# Substitutions in a minibinder against ComFB

The target is competence protein ComFB from Bacillales.

Target sequence: MEEVVLINHVVKVDREKNINLYKALPKVSEKSHCGCEDCQNYANRIVQASSEVLAFFQQFGVDPTKEAEVWKAASNLNGYDIYTADYHFVGEIQGTNELDWIQIAEASFGLTNYTGEIENPMIPSTFDKPLIELAVRIKIPHTELQI

Starting binder sequence: GPYIKVEQVLKEGDRIFVVMRLFDPAGNHRHIAADARLDADNRAIATARAYPPNKRPRIEADITIRYDPATGRATVTLHSARVN

Co-folded model of the target and the binder:
């Protein structure tokens, strides 16, 4: 595993394994009942995120278009929609189970060691523990048109 | 018992958006959010949701939000939580 230091904690990441796991996943558009339009809009807009946001995903080997869960948590708040998404990747935070949220450009990232005792169907069966849950909050300019 | 930690508060006029984590007694959690309107006493009764979980239990939590305009913080009282 590679090691990344975030907020004074070592995060162990199996980046190459995560890349391969994400390559095997279908694109997400049918996992949400908030509306297929919201899932499609997120997938279309996340690839247009700032380079710093995209690089943050890439350091963990996470494909941002293949989220486990996404929804529009707020619509037209100060001219922006707030999308929240959850991802998982093979890795482990050392010394703590949860990092403070990290602001990178228009997105906030939360990393938490996954400690669930019950099988979570949102986690693809091909993913092996230890896992980190990557929570993302991103501001996307509100529009009247779907892209 | 289950409990909530507040993570983010955004406010526009009387509209308040609150993101939280709902923890069970074993320490598992889910992210939930509420989008509500504050009354004249800076309080809102709302249902927070992890919306929408197609292949997972839906989680709803009935809460009261209390906003403190002096600090910009909110506190949340959890009344009930359910997995559907």
């Amino acid at each position: 595993m590679e090691e990344v230091v975030l907020i004074n904690h070592v995060v162990k990441v199996d980046r190459e394994k995560n890349i391969n796991l994400y390559k095997a996943l279908p694109k997400v558009s049918e996992k949400s009942h908030c509306g297929c339009e919201d899932c499609q809009n997120y997938a279309n807009r996340i690839v247009q995120a700032s380079s710093e946001v995209l690089a943050f995903f890439q350091q963990f080997g996470v494909d941002p278009t293949k989220e486990a869960e996404v929804w529009k948590a707020a619509s037209n708040l100060n001219g922006y929609d707030i999308y929240t998404a959850d991802y998982h990747f093979v890795g482990e935070i050392q010394g703590t189970n949860e990092l403070d949220w990290i602001q990178i450009a228009e997105a906030s990232f939360g990393l938490t060691n996954y400690t669930g005792e019950i099988e979570n169907p949102m986690i693809p069966s091909t993913f092996d523990k230890p896992l980190i849950e990557l929570a993302v909050r991103i501001k996307i300019p509100h529009t009247e048109l779907q892209i | 018992g289950p409990y909530i930690k507040v993570e983010q508060v955004l406010k526009e006029g009387d509209r308040i958006f609150v993101v939280m984590r709902l923890f069970d007694p074993a320490g598992n959690h889910r992210h939930i959010a509420a989008d509500a309107r504050l009354d004249a006493d800076n309080r809102a009764i709302a249902t927070a949701r992890a919306y929408p979980p197609n292949k997972r239990p839906r989680i709803e939590a009935d809460i009261t939000i209390r906003y403190d305009p002096a600090t910009g913080r909110a506190t949340v009282t959890l009344h009930s939580a359910r997995v559907n």

All structures and binding outcomes described here are computed predictions, not measurements.

## A50S

Binder Ala50, in strand 4, only grazes target Glu69. Probably, A50S leaves the binder holding the target less tightly, and the starting design remains the parent sequence. The candidate has no reliable pose, and so faint a contact does not explain the loss.

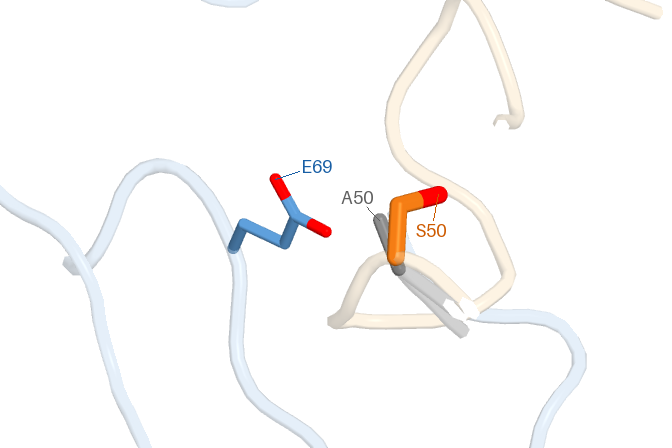
A50S overlaid on the parent's pose near target Glu69, with the old side chain gray, the new one orange and the target blue. In every panel, a dashed line is a polar contact in that particular model; a bond that most other predictions lack is treated as absent in the text.

## R15D

Binder Arg15, in strand 2, hydrogen-bonds to the backbone of target Ser75. R15D seems to diminish predicted affinity and is dropped. The candidate cannot be placed with confidence; short, acidic aspartate presumably cannot replace arginine as a far-reaching hydrogen-bond donor.

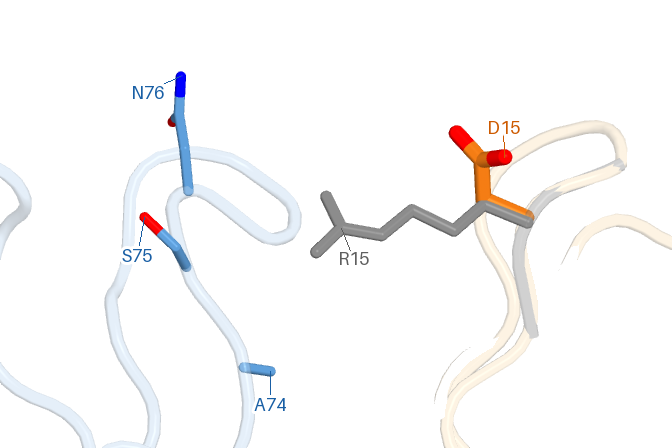
R15D overlaid on the parent's pose near target Ala74, Ser75 and Asn76.

## K55Y

Lys55, in a binder loop, brushes target Pro121. K55Y is predicted to be unfavorable for binding and is not kept. No dependable pose emerges, so a poor fit of the rigid ring is only a conjecture.

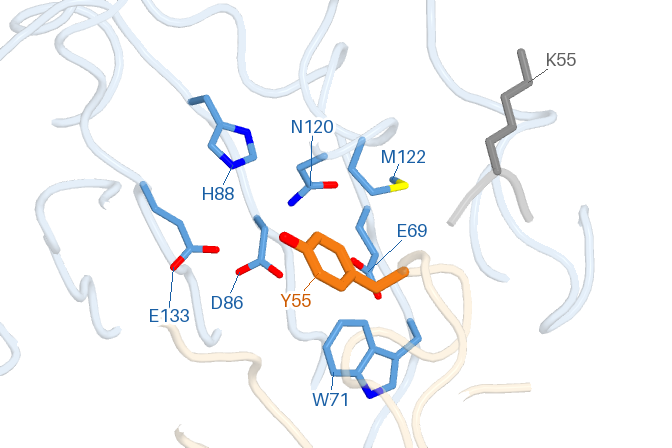
K55Y overlaid on the parent's pose near target Glu69, Trp71, Asn120 and Met122.

## Y51R

Binder loop residue Tyr51 lightly contacts target Glu69, Val70 and Trp71. The computed affinity of Y51R shows no real departure from the parent sequence, which stays. Arg51 forms a salt bridge with target Glu69, while binder His29 moves its hydrogen bond from target Glu133 to Glu98. The cost of desolvating the new charge pair may cancel its benefit.

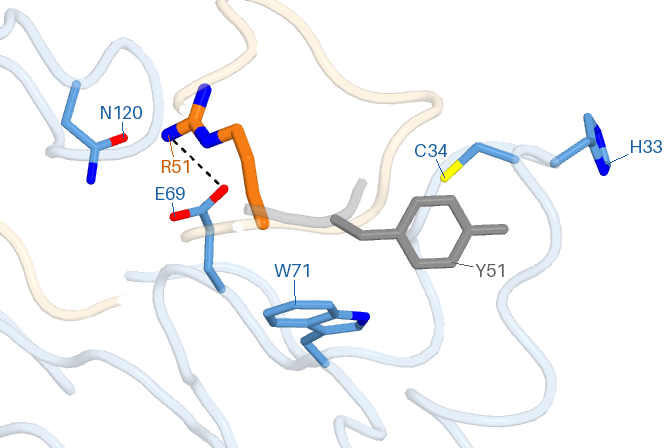
Y51R beside target His33, Glu69 and Trp71.

## D35I

Binder Asp35, in strand 3, makes marginal contact with target Ala73. The D35I candidate is modelled as a worse binder than the parent sequence and is set aside. Its placement is uncertain, and the contacts offer no explanation.

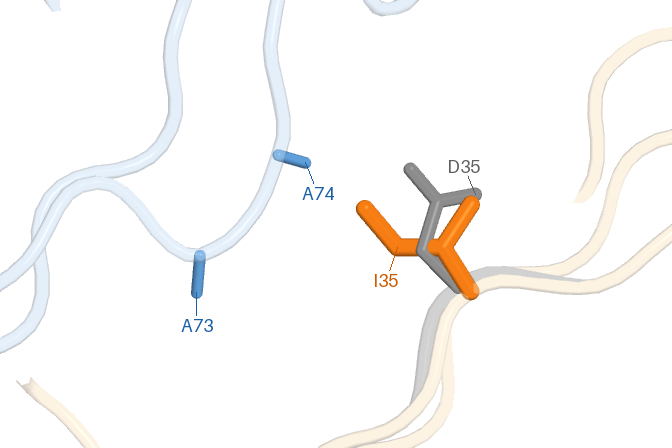
D35I overlaid on the parent's pose near target Ala73 and Ala74.

## F17V

Binder Phe17, in strand 2, rests against target Ala73, Ala74, Leu77 and Ile82. With F17V in place, the binder is predicted to bind far more tightly, and this candidate becomes the parent sequence.

Val17 keeps only Ala74 and Leu77, but contacts appear elsewhere. Binder Lys11 makes a backbone hydrogen bond to target Asn78, and binder Ala33 and Lys55 meet target Ala73 and Met122, respectively. The smaller side chain plausibly satisfies the nonpolar patch while letting the rest of the binder settle closer.

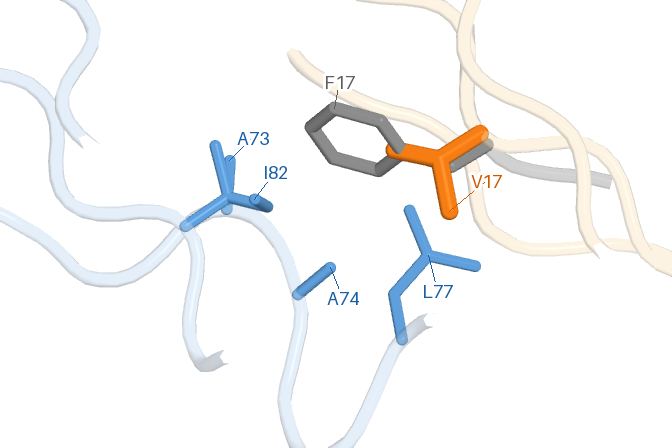
F17V beside target Ala73, Ala74, Leu77 and Ile82.

## Y51G

In the new parent sequence, loop residue Tyr51 lies against target Trp71. Y51G is expected to leave the binder holding the target about as tightly, so tyrosine stays. Gly51 only skims target Glu69 and Trp71. Since arginine is also tolerated, the aromatic ring appears to contribute little.

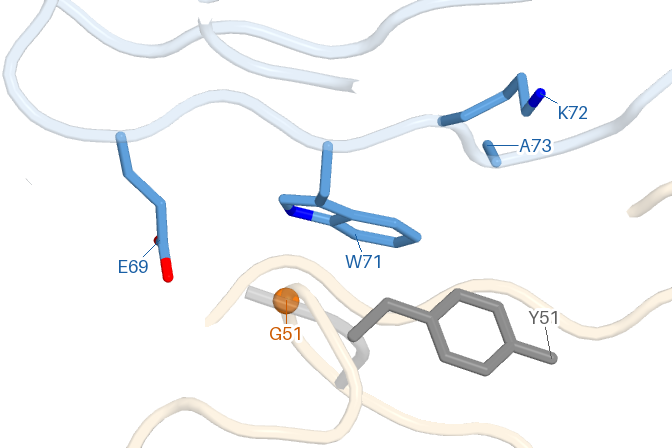
Y51G beside target Glu69, Trp71, Lys72 and Ala73.

## E7D/N54P

Binder Glu7, in strand 1, contacts target Trp101 and forms a salt bridge with target Arg137; binder loop residue Asn54 has no steady partner. E7D/N54P seems to enhance predicted affinity, and both substitutions join F17V in the parent sequence.

Asp7 lacks the salt bridge but adds a hydrogen bond to Trp101, and Pro54 meets target Cys34. Nearby, binder Pro53 and Arg56 gain contacts with target His33 and Asn120, respectively. Proline may stiffen the loop, and the shorter acid may suit the indole NH, but neither substitution can be credited alone.

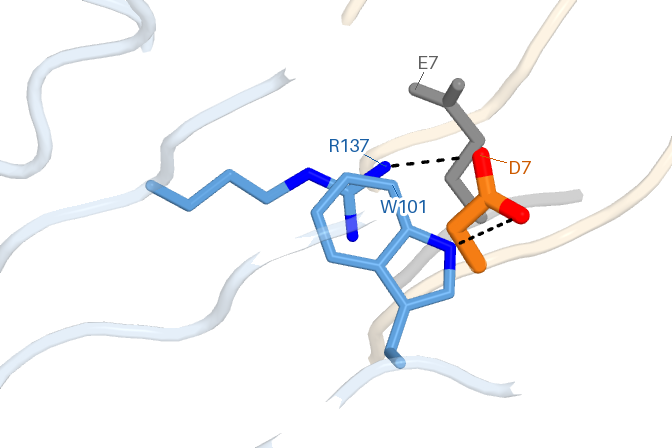
E7D beside target Trp101 and Arg137.

## R21F

Binder Arg21, in strand 2, forms a salt bridge with target Glu98. R21F is predicted to be strongly unfavorable for binding and is rejected. Phe21 leans on target Trp101 instead, while the binder loses its His31 hydrogen bond to target Glu133 and its Lys55 salt bridge to target Glu67. An aromatic contact apparently cannot replace a charge pair that may help align the wider interface.

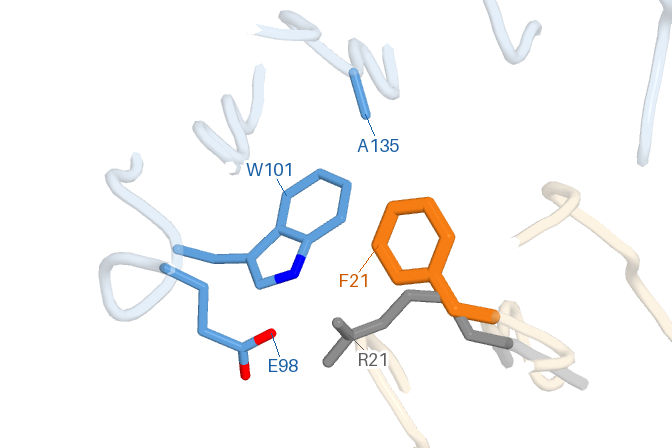
R21F beside target Glu98, Trp101 and Ala135.

## P53D

Binder loop residue Pro53 nestles against target His33, Glu69 and Met122. Computed affinity for P53D declines from that of the parent sequence, so proline stays. Asp53 retains only Met122, and binder Arg30 loses its salt bridge to Glu69. Likely causes are repulsion near that glutamate and a more flexible loop.

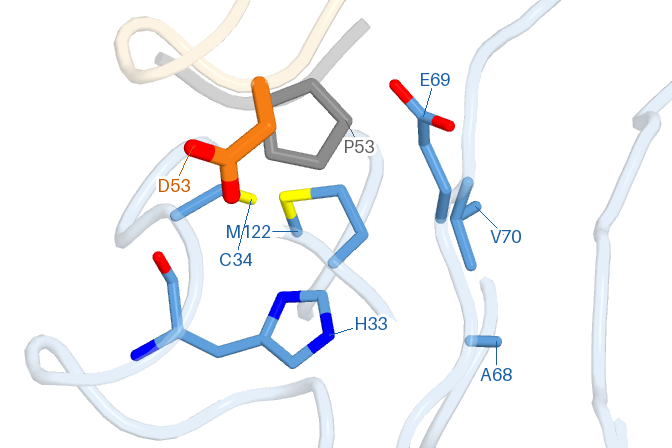
P53D beside target His33, Glu69 and Met122.

## L10V/A50W

Binder Leu10, in strand 1, touches target Leu77 and Ile82, and binder Ala50 now touches target Trp71. The L10V/A50W candidate is modelled as a worse binder than the parent sequence, and neither substitution is kept.

Both positions retain their partners, but the pose shifts, and binder Lys11 and Glu12 lose their hydrogen bonds to target Asn78. Tryptophan's bulk, valine's shorter reach or both could displace the binder.

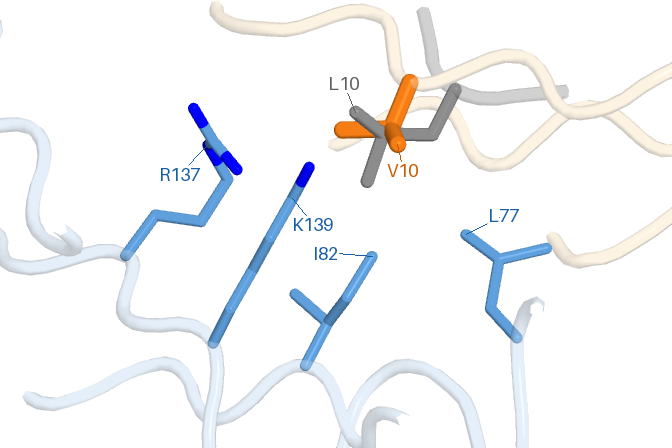
L10V beside target Leu77, Ile82, Arg137 and Lys139.

## A50S on the F17V/E7D/N54P background

This candidate changes only binder Ala50, whose methyl group sits against target Trp71. With A50S in place, the binder is predicted to bind more loosely, so alanine stays. Ser50 has no lasting target contact, and binder Ala33 loses target Ala73. A hydroxyl group probably suits the indole surface less well than a plain methyl.

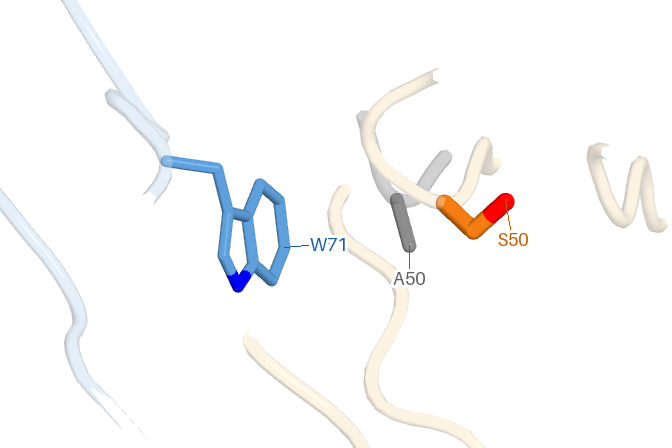
A50S beside target Trp71.

## V19L

Binder Val19, in strand 2, lies against target Arg137. V19L is expected to leave the binder holding the target more tightly, and it enters the parent sequence.

Leu19 keeps the same partner, and binder His31 now also rests against Arg137. Some contacts lapse, including the salt bridge from binder Arg30 to target Glu69. The longer leucine may cover the arginine's aliphatic stem well enough to outweigh these losses.

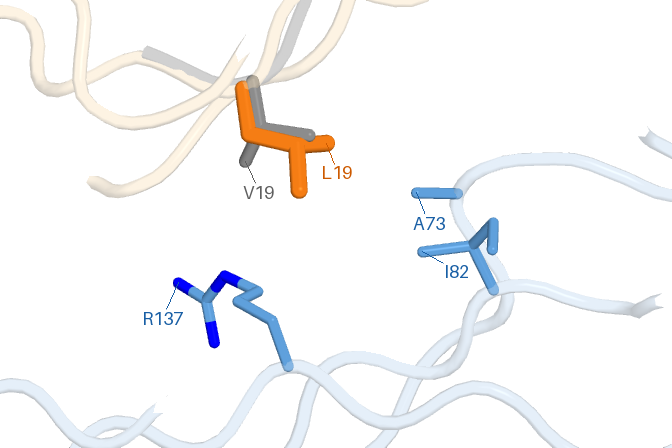
V19L beside target Ala73, Ile82 and Arg137.

## D7F/D35Y

Binder Asp7 hydrogen-bonds to target Trp101 from strand 1, while binder Asp35 grazes target Ala74 from strand 3. D7F/D35Y seems to diminish predicted affinity greatly and is discarded. The candidate has no trustworthy pose. Phenylalanine cannot keep the hydrogen bond, and D35I already suggests that position 35 is sensitive, so either substitution could be responsible.

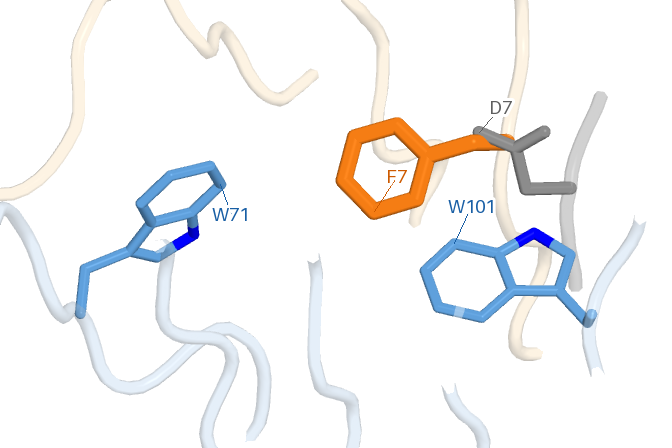
D7F with target Trp71 and Trp101.

## A26G

Binder loop residue Ala26 just reaches target Glu117. A26G is predicted to be neutral for binding and is not carried forward. Gly26 has no steady partner. Target Arg137 gains a salt bridge from binder Asp7 but loses its packing with binder His31. The methyl group appears peripheral to recognition.

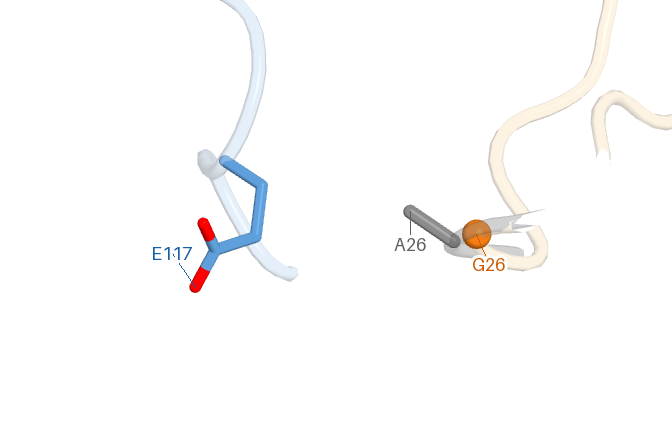
A26G beside target Glu117.

## R21H/R56N

Binder Arg21 pairs with target Glu98. Binder loop residue Arg56 pairs with target Glu69 and lies along target Asn120, Pro121 and Met122. Computed affinity for R21H/R56N falls steeply from that of the parent sequence, which is retained.

His21 only brushes target Trp101, Asn56 has no stable contact, and binder His31 loses its hydrogen bonds to target Glu133 and Arg137. Removing both salt bridges likely explains the fall, although their shares cannot be separated.

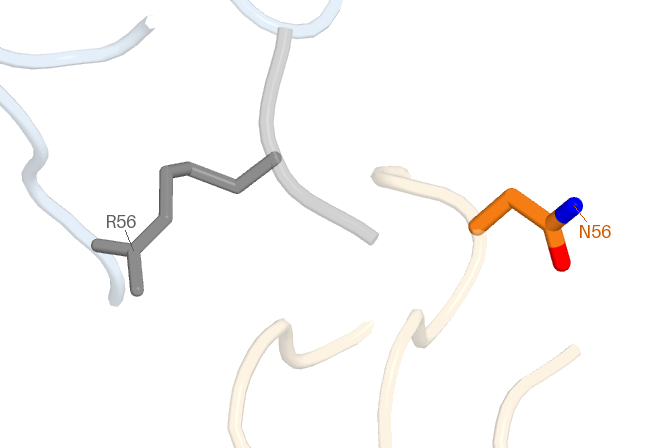
R56N, with the parent binder overlaid on the candidate's pose.

## F17V/E7D/N54P/V19L

The best design overall carries these four substitutions. It has a confidently modelled interface and is predicted to bind far better than the starting design.

Final binder sequence: GPYIKVDQVLKEGDRIVVLMRLFDPAGNHRHIAADARLDADNRAIATARAYPPPKRPRIEADITIRYDPATGRATVTLHSARVN

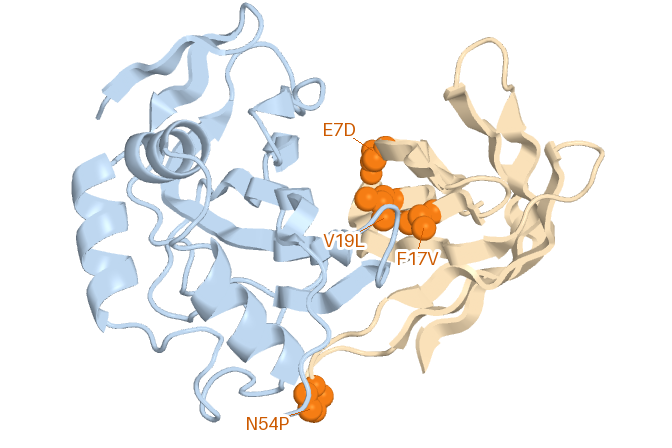
The final complex, with the target pale blue, the binder pale orange and the side chains that differ from the start as orange spheres.

## What ComFB wants from a binder

The predictions favor nonpolar side chains of the right size. Binder position 17 prefers valine to phenylalanine against target Ala74 and Leu77, whereas position 19 prefers leucine to valine against target Arg137. Alanine suits position 50 beside target Trp71, and proline suits position 53 beside target Glu69 and Met122.

They also favor long, basic side chains: binder Arg21 for target Glu98, and binder Arg15 for the target backbone at Ser75 and Asn76. Binder Arg56, which pairs with target Glu69, is supported only by paired substitutions, as are binder Asp7, Leu10 and Pro54.

Binder positions 26 and 51 tolerate the substitutions tried. The predictions argue against replacing the interface arginines, placing acids at 15 or 53, putting serine at 50, or exchanging Asp35 or Lys55 for bulky, less polar residues, even though some of these positions make only light contact.